# Fitting a helical minibinder to the loops of HPA 2

How do you hold on to a surface made of loops? This site on the putative histone acetyltransferase HPA 2, from Flavobacteriia, mixes prolines, an isoleucine and a phenylalanine with charged side chains and exposed backbone. A binder has to cover the greasy parts without stranding the polar ones.

Here is the target: MKIRKILPEDNQAIKEIIQVSILEHGAPKIGTAYSDAATQAMYEQYQKPRRTYYVVEIDGVVVGGAGIAPLDNYNGNVSELQKMYFKPEVRGKGYGKKLMMICLERAKELQFESVYLETMDNMYDAQGLYKHVGFKLLDGPLGDTGHFSCPVQMILKF

Here is our starting minibinder, 94 residues long: QEVDESQLPPAAAQFHAFLRFAYARMVRKAARAAAAGGGAAAFDALLDEFRAIQDALAEQMREPAGGLSESDEETIQRLRQDHNQEYIEHLRQQ

Predicted complex (target, then binder):
């Protein structure tokens, strides 16, 4: 298992993982990461300032990823944990926790004060993980990500 | 208004669930627009946005083979009318 920063050749693989995972959970294409412009050009989007996307690679195959970026349309020094998805066959093996901790450390390195996330209400395993590492539920969204189909918002303050 | 999703046709129930999530976001957008001094043009744009979201959600409900039943189409139309009227009233109260 290898965790590394995204490369241009990863764009198609990570796009597929994101989009398939969203549909697998019964969510619509609009109001989720499925239709984000970033999903079409993941490498390029994470070359912008204060952004990093990591992929998990097993035997040369990209099987998942997650990243951090500044929270859109918000005046705080808040990072957003973004697009954390894995192929079904690698779930429940601790890769999500390991990758999330790397993203949290990266957010600290980039001097963000906290990490915010939005997720789908039926992603129970992910929500359990977020609560376990110290994320707290919010009463509503911060900023404006456009992800109206992701009704669960959480934050972890450093 | 209270809607019991278990009494709805299957596609209409799914549409309603996502419609409620979209509505909640549109209510917050209305509050932000009002706080920024937005007027009738800003609120008209928000209503247009809400309707466009509904169009896209309804179209997605039609994607499976066979499309939507007549019962699903009628129910979706009623849910849209009710939520649009509710949002218009919400905007007027801003």
């Amino acid at each position: 298992m290898k965790i590394r920063k995204i490369l241009p050749e990863d764009n198609q693989a990570i796009k597929e993982i994101i989009q398939v995972s969203i549909l697998e959970h019964g969510a619509p294409k609009i109001g989720t990461a499925y239709s984000d412009a970033a999903t079409q050009a993941m490498y390029e989007q994470y070359q912008k300032p204060r952004r990093t996307y990591y992929v998990v690679e097993i035997d040369g195959v990209v099987v998942g990823g997650a990243g951090i970026a500044p929270l859109d349309n918000y005046n705080g020094n808040v990072s957003e944990l973004q697009k954390m998805y894995f192929k079904p066959e690698v779930r429940g093996k601790g890769y999500g926790k390991k990758l999330m901790m790397i993203c949290l450390e990266r957010a600290k390195e980039l001097q963000f004060e906290s990490v915010y996330l939005e997720t789908m209400d039926n992603m129970y395993d992910a929500q359990g993980l977020y609560k376990h590492v110290g994320f707290k539920l919010l009463d509503g969204p911060l900023g404006d990500t456009g992800h109206f189909s992701c009704p669960v918002q959480m934050i972890l303050k450093f | 208004q209270e809607v019991d999703e278990s009494q709805l046709p299957p596609a209409a129930a799914q549409f309603h669930a996502f419609l409620r999530f979209a509505y909640a976001r549109m209510v917050r957008k209305a509050a932000r627009a009002a706080a920024a001094g937005g007027g009738a043009a800003a609120f008209d744009a928000l209503l247009d946005e809400f309707r466009a979201i509904q169009d896209a959600l309804a179209e997605q409900m039609r994607e499976p083979a066979g499309g939507l039943s007549e019962s699903d189409e009628e129910t979706i139309q009623r849910l849209r009318q009710d939520h649009n009227q509710e949002y218009i009233e919400h905007l007027r109260q801003q």

Binder helix 1 lies mainly along the target stretch from P141 to P151, while helix 2 meets target P28, K29 and I30. Both touch target F148. We compare each variant with the parent sequence, meaning the best design so far. All structures and binding effects here are computed, not measured, and may be mistaken.

## Q14L and Q60V

We begin with Q14L and Q60V, and predicted affinity decreases sharply. In the parent sequence, Q14 only grazes target G26, while Q60 rests against target P28 and K29 and hydrogen-bonds to the latter's backbone. Valine cannot make that bond, a plausible cost, but the variant has no reliable placement and the substitutions are not separated.

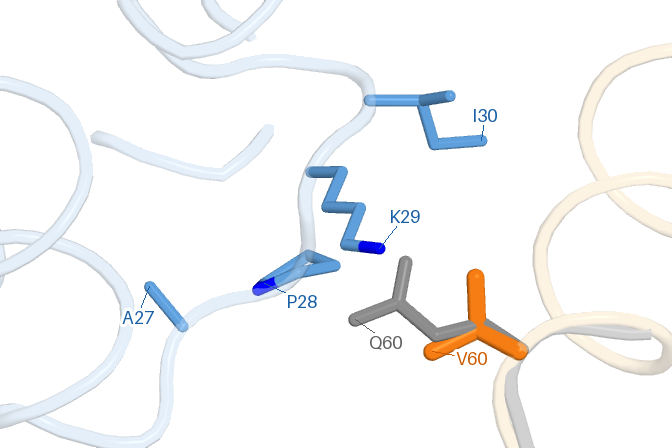
Q60V, overlaid on the earlier pose near target A27, P28, K29 and I30, with the old side chain gray, the new one orange and the target blue. Each close-up shows one of several predicted models, with close polar atoms joined by dashes; the text follows the consensus of the predictions, so the two can differ.

## A22G

A22G, in helix 1, is disfavored by the calculation. The alanine methyl touches target F148, and without it the model cannot place the binder confidently. Lost packing or glycine's tendency to loosen a helix could be responsible in this setting.

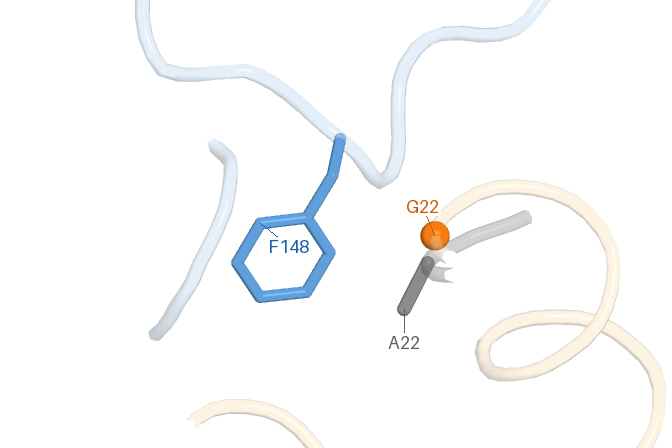
A22G beside target F148.

## A17K and F21L

Now take A17K with F21L: the modelled interaction gets much stronger. Binder position 17, previously without a steady partner, forms a salt bridge with target D121. Where F21 touches target P151, L21 also reaches F148 and S149. Charge pairing, a better fit, or both may contribute. We carry the pair forward.

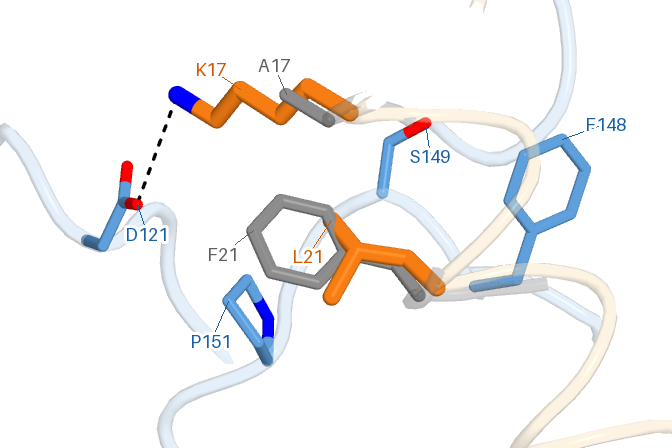
F21L and A17K with target D121, F148, S149 and P151.

## R28I

With R28I, further along helix 1, predicted affinity increases. Isoleucine gives up arginine's hydrogen bond to the target P141 backbone but still lies against that proline. Meanwhile, binder R32 trades its salt bridge with target D144 for backbone bonds to P141 and G143, so the benefit may be partly indirect. I28 joins the parent sequence.

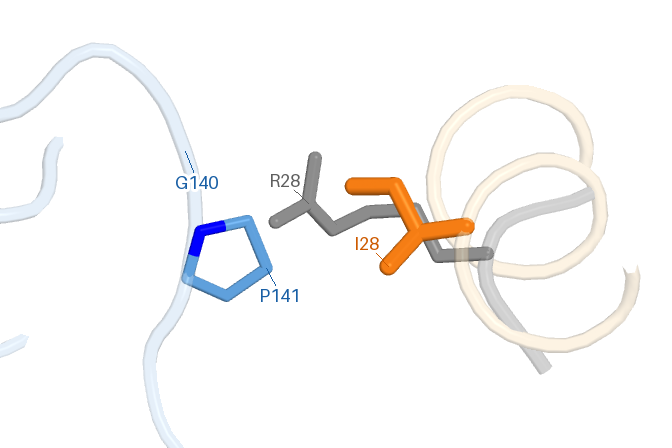
R28I near target G140 and P141.

## I28G

At the same position, I28G makes the modelled interaction weaker. The contact with target P141 disappears, and binder R32 drops its backbone bonds and returns to target D144. This suggests that a nonpolar side chain here helps seat the helix against the loop. We keep isoleucine.

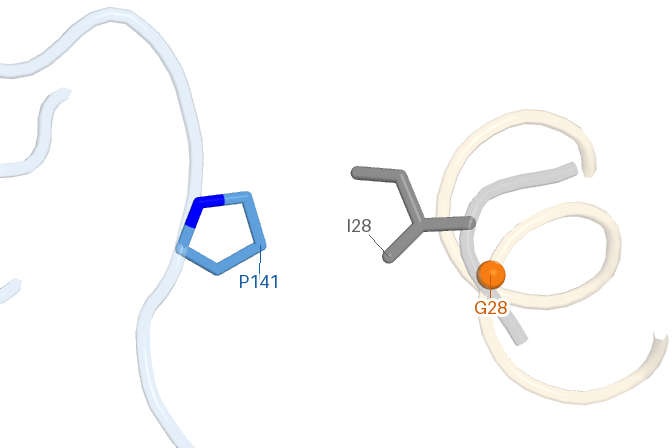
I28G beside target P141.

## R25V and L57F

This trial combines R25V and L57F, and the calculation strongly disfavors it. Binder R25 normally pairs with target E118 and bonds to the backbone of H147 and C150, while binder L57 nestles among target P28, I30 and F148. No dependable pose emerges, so lost polar bonds and crowding by the new ring remain guesses.

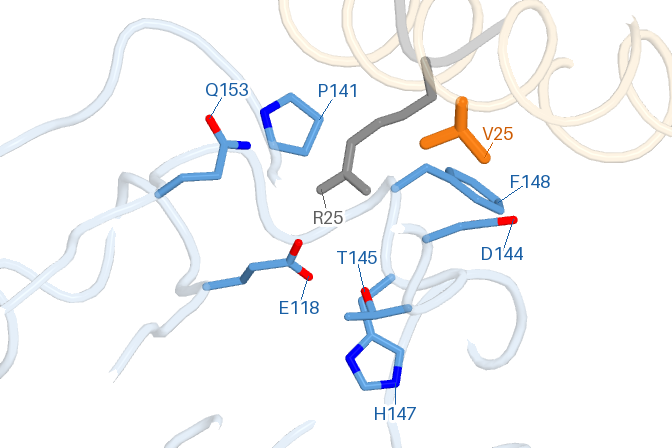
R25V with target residues including E118, P141, H147 and F148.

## F18R

For F18R, predicted affinity decreases steeply. The phenylalanine on helix 1 spans two target loops, touching A27 and P28 in one and S149 in the other. With arginine, the binder's placement becomes uncertain. A charged group is probably costly to strip of water in this largely nonpolar spot.

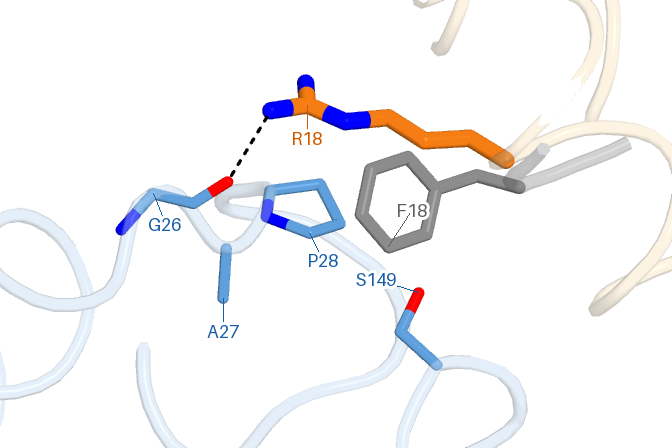
F18R among target G26, A27, P28 and S149.

## K17N, L21A and K29L

Together, K17N, L21A and K29L make the modelled interaction much weaker. The binder lysines' salt bridges to target D121 and D144 vanish, although binder R25 picks up D144. A21 touches target F148 but loses leucine's contacts with S149 and P151. Any of these losses could matter.

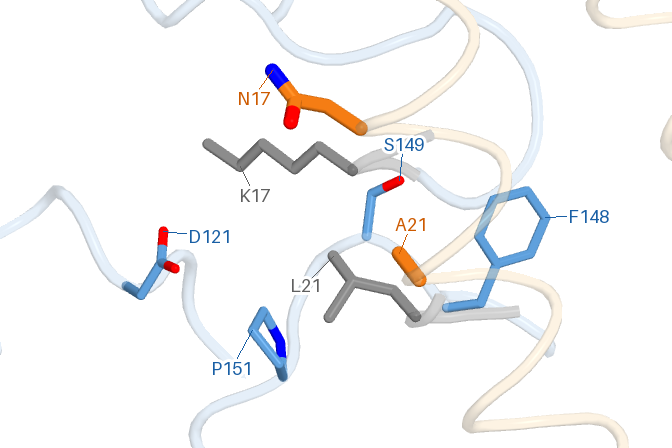
L21A and K17N with target D121, F148, S149 and P151.

## A22V

Next comes A22V, and predicted affinity decreases. Valine still touches target F148, but binder L57 loses that ring and binder F18 loses target S149. The branched side chain may be nudging its neighbors away from the surface.

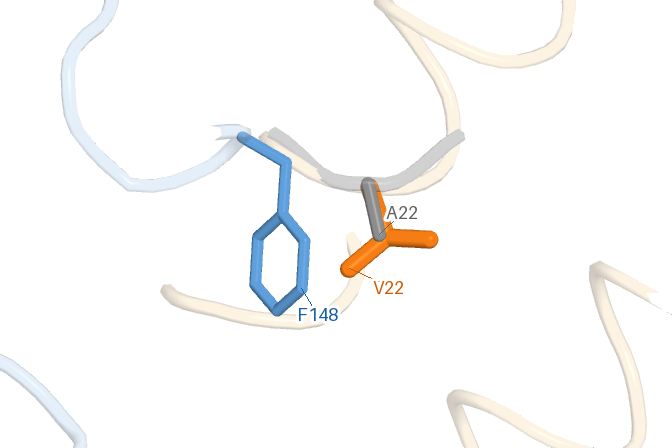
A22V beside target F148.

## A22G, R25S and L57I

The combination of A22G, R25S and L57I is disfavored by the calculation. G22 hardly reaches target F148. S25 touches that ring but lacks arginine's salt bridge and backbone bonds. On helix 2, I57 merely brushes target I30, giving up leucine's broader packing. This trial alone cannot apportion the cost.

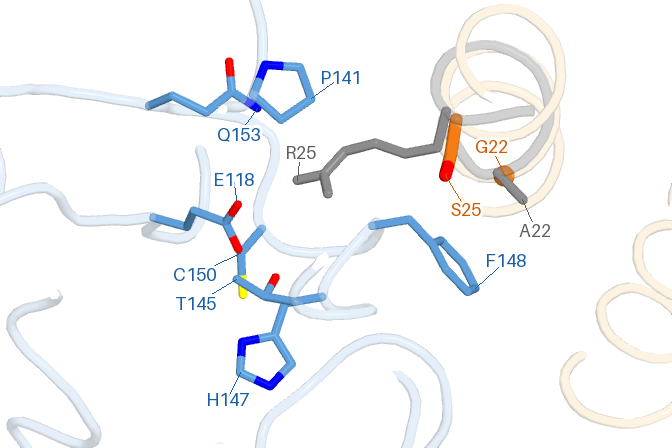
R25S and A22G with target residues including E118, H147, F148 and C150.

## R25Y

With R25Y, predicted affinity is essentially unchanged. Tyrosine loses the salt bridge to target E118, stays against F148, and hydrogen-bonds to D144 and the G146 backbone. One polar network seems to compensate for another. The parent sequence keeps arginine.

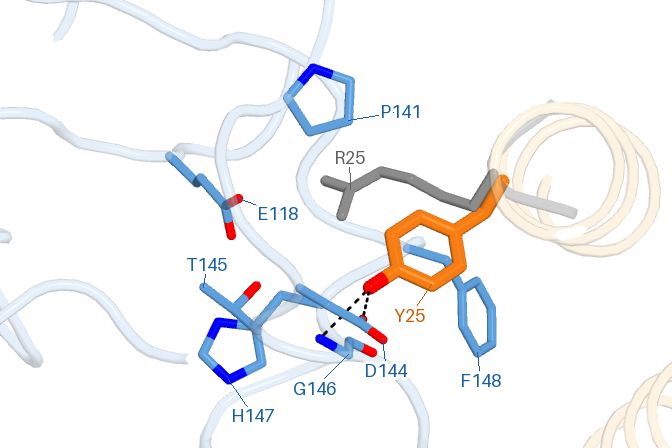
R25Y with target residues including E118, D144, G146 and F148.

## Q14T, A22G and R25S

The combination of Q14T, A22G and R25S is favored by the calculation, and all three go forward. The contacts do not readily explain why. T14 loses a hydrogen bond to the target G26 backbone, R25's polar network goes, and binder K29 releases target D144, although binder I53 gains target I30.

Notice that the same parent sequence fares worse when A22G and R25S come with L57I. The difference points to keeping L57, introducing T14, or both.

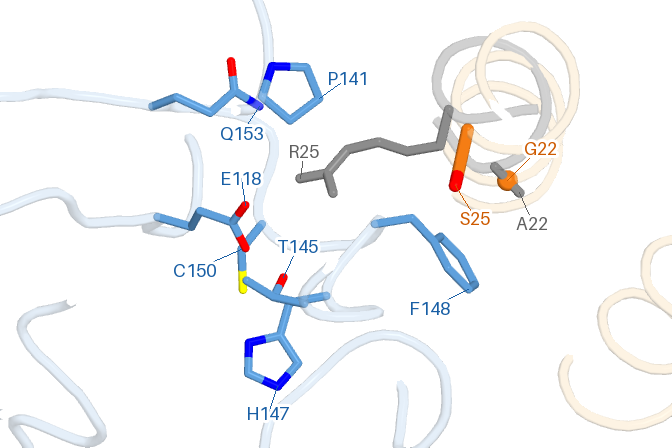
R25S and A22G near target residues including E118, P141, F148 and C150.

## F18I and L57F

When F18I accompanies L57F, the modelled interaction gets far weaker. Both original residues touch target P28, with F18 also reaching target S149 and L57 target I30. The variant cannot be positioned reliably. Since both substitutions remain hydrophobic, shape probably matters at one or both positions.

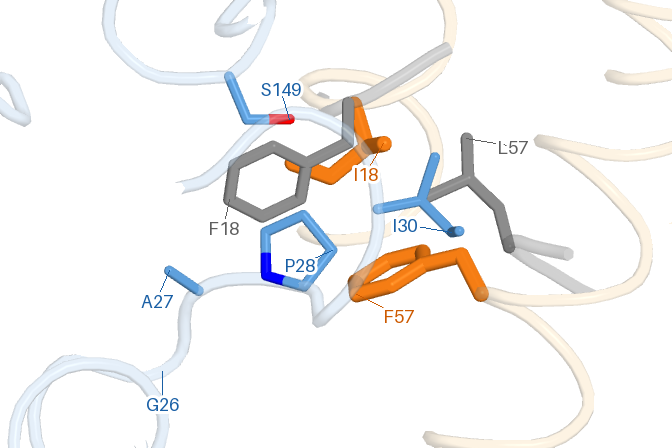
F18I and L57F with target G26, A27, P28, I30 and S149.

## Q60T

On helix 2, Q60T decreases predicted affinity. Threonine retains target P28 but loses both the packing and the backbone bond with target K29, and polar contacts regained by helix 1 evidently do not compensate. The side chain is probably too short.

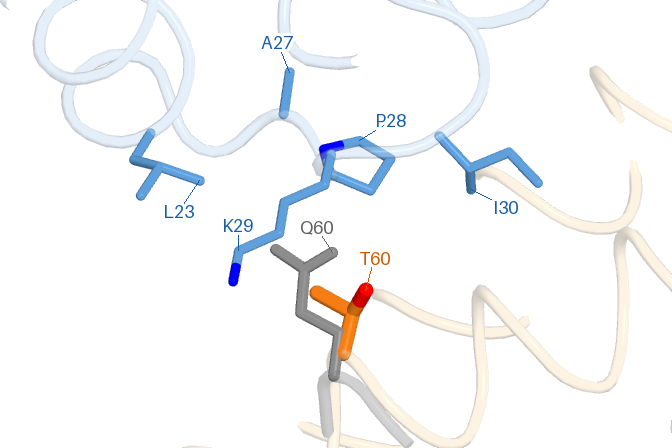
Q60T with target L23, A27, P28, K29 and I30.

## S25N

S25N leaves the modelled interaction about as strong as before. Both side chains rest against target F148, and the amide finds no new partner. Serine stays.

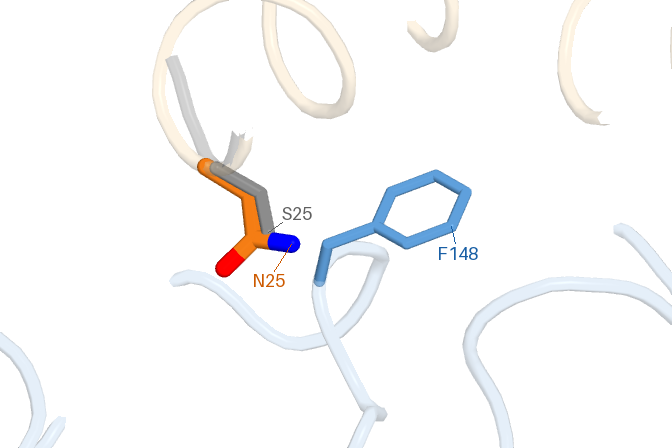
S25N beside target F148.

## Q60E

With Q60E, predicted affinity increases. Glutamate preserves glutamine's reach and packing, and now bonds to the backbone of target I30 as well as K29. Both carboxylate oxygens can accept hydrogen bonds, which may suit this loop's backbone NH groups. The binder's own K29 also regains target D144. We adopt E60.

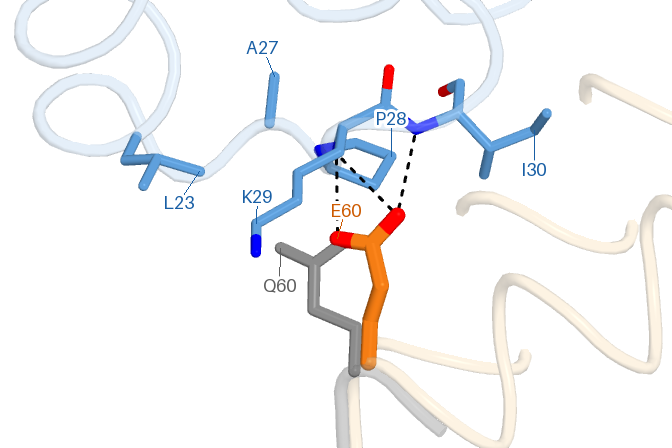
Q60E with target L23, A27, P28, K29 and I30.

## L21M, I53F and A56I

Introducing L21M, I53F and A56I is heavily disfavored by the calculation. M21 loses target F148, F53 adds target I30, and I56 remains against I30. Binder L57, however, loses I30, and binder K29 loses target D144. Extra bulk on helix 2 may disturb the fit, but we cannot separate that from methionine's effect.

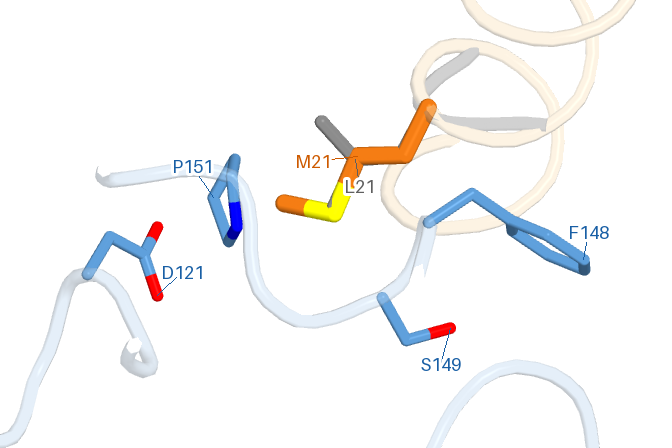
L21M with target D121, F148, S149 and P151.

## Q14T, A17K, F21L, A22G, R25S, R28I and Q60E together

These substitutions define the best design in the series, with a confidently modelled interface and a predicted affinity far above that of the start.

Its sequence is: QEVDESQLPPAAATFHKFLRLGYASMVIKAARAAAAGGGAAAFDALLDEFRAIQDALAEEMREPAGGLSESDEETIQRLRQDHNQEYIEHLRQQ

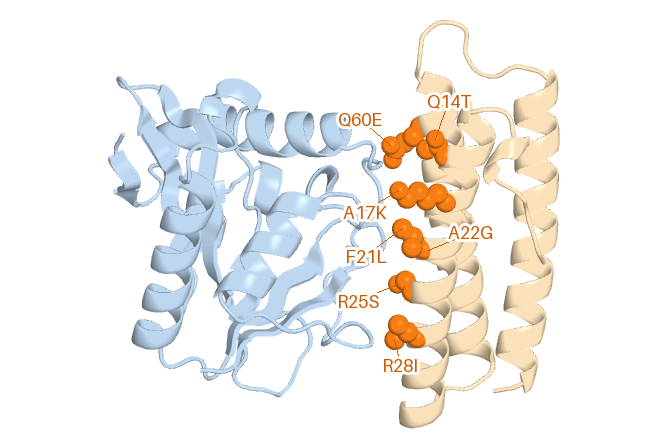
The whole final complex, with the target pale blue, the binder pale orange and side chains that differ from the start as orange spheres.

So what does this target want? The predictions favor a closely fitted nonpolar center: binder F18 spanning target P28 and S149, L21 against target F148 and P151, and L57 against target P28 and I30. Binder I53 and A56 complete that patch, and I28 covers target P141.

Around it, they favor polar side chains with reach. Binder E60 and R32 engage loop backbone, while binder K17, K29 and E63 pair with target D121, D144 and K29, respectively, though only E60 among these is tested alone. Binder position 25 accommodates several polar residues, and position 22 does best small, with glycine favored only alongside T14 and S25.

The predictions argue against arginine at binder position 18, valine at 22, glycine at 28 and short, branched residues at 60. They also disfavor every tested combination that replaces L57 or enlarges positions 53 and 56, suggesting that fit counts for more here than hydrophobic bulk.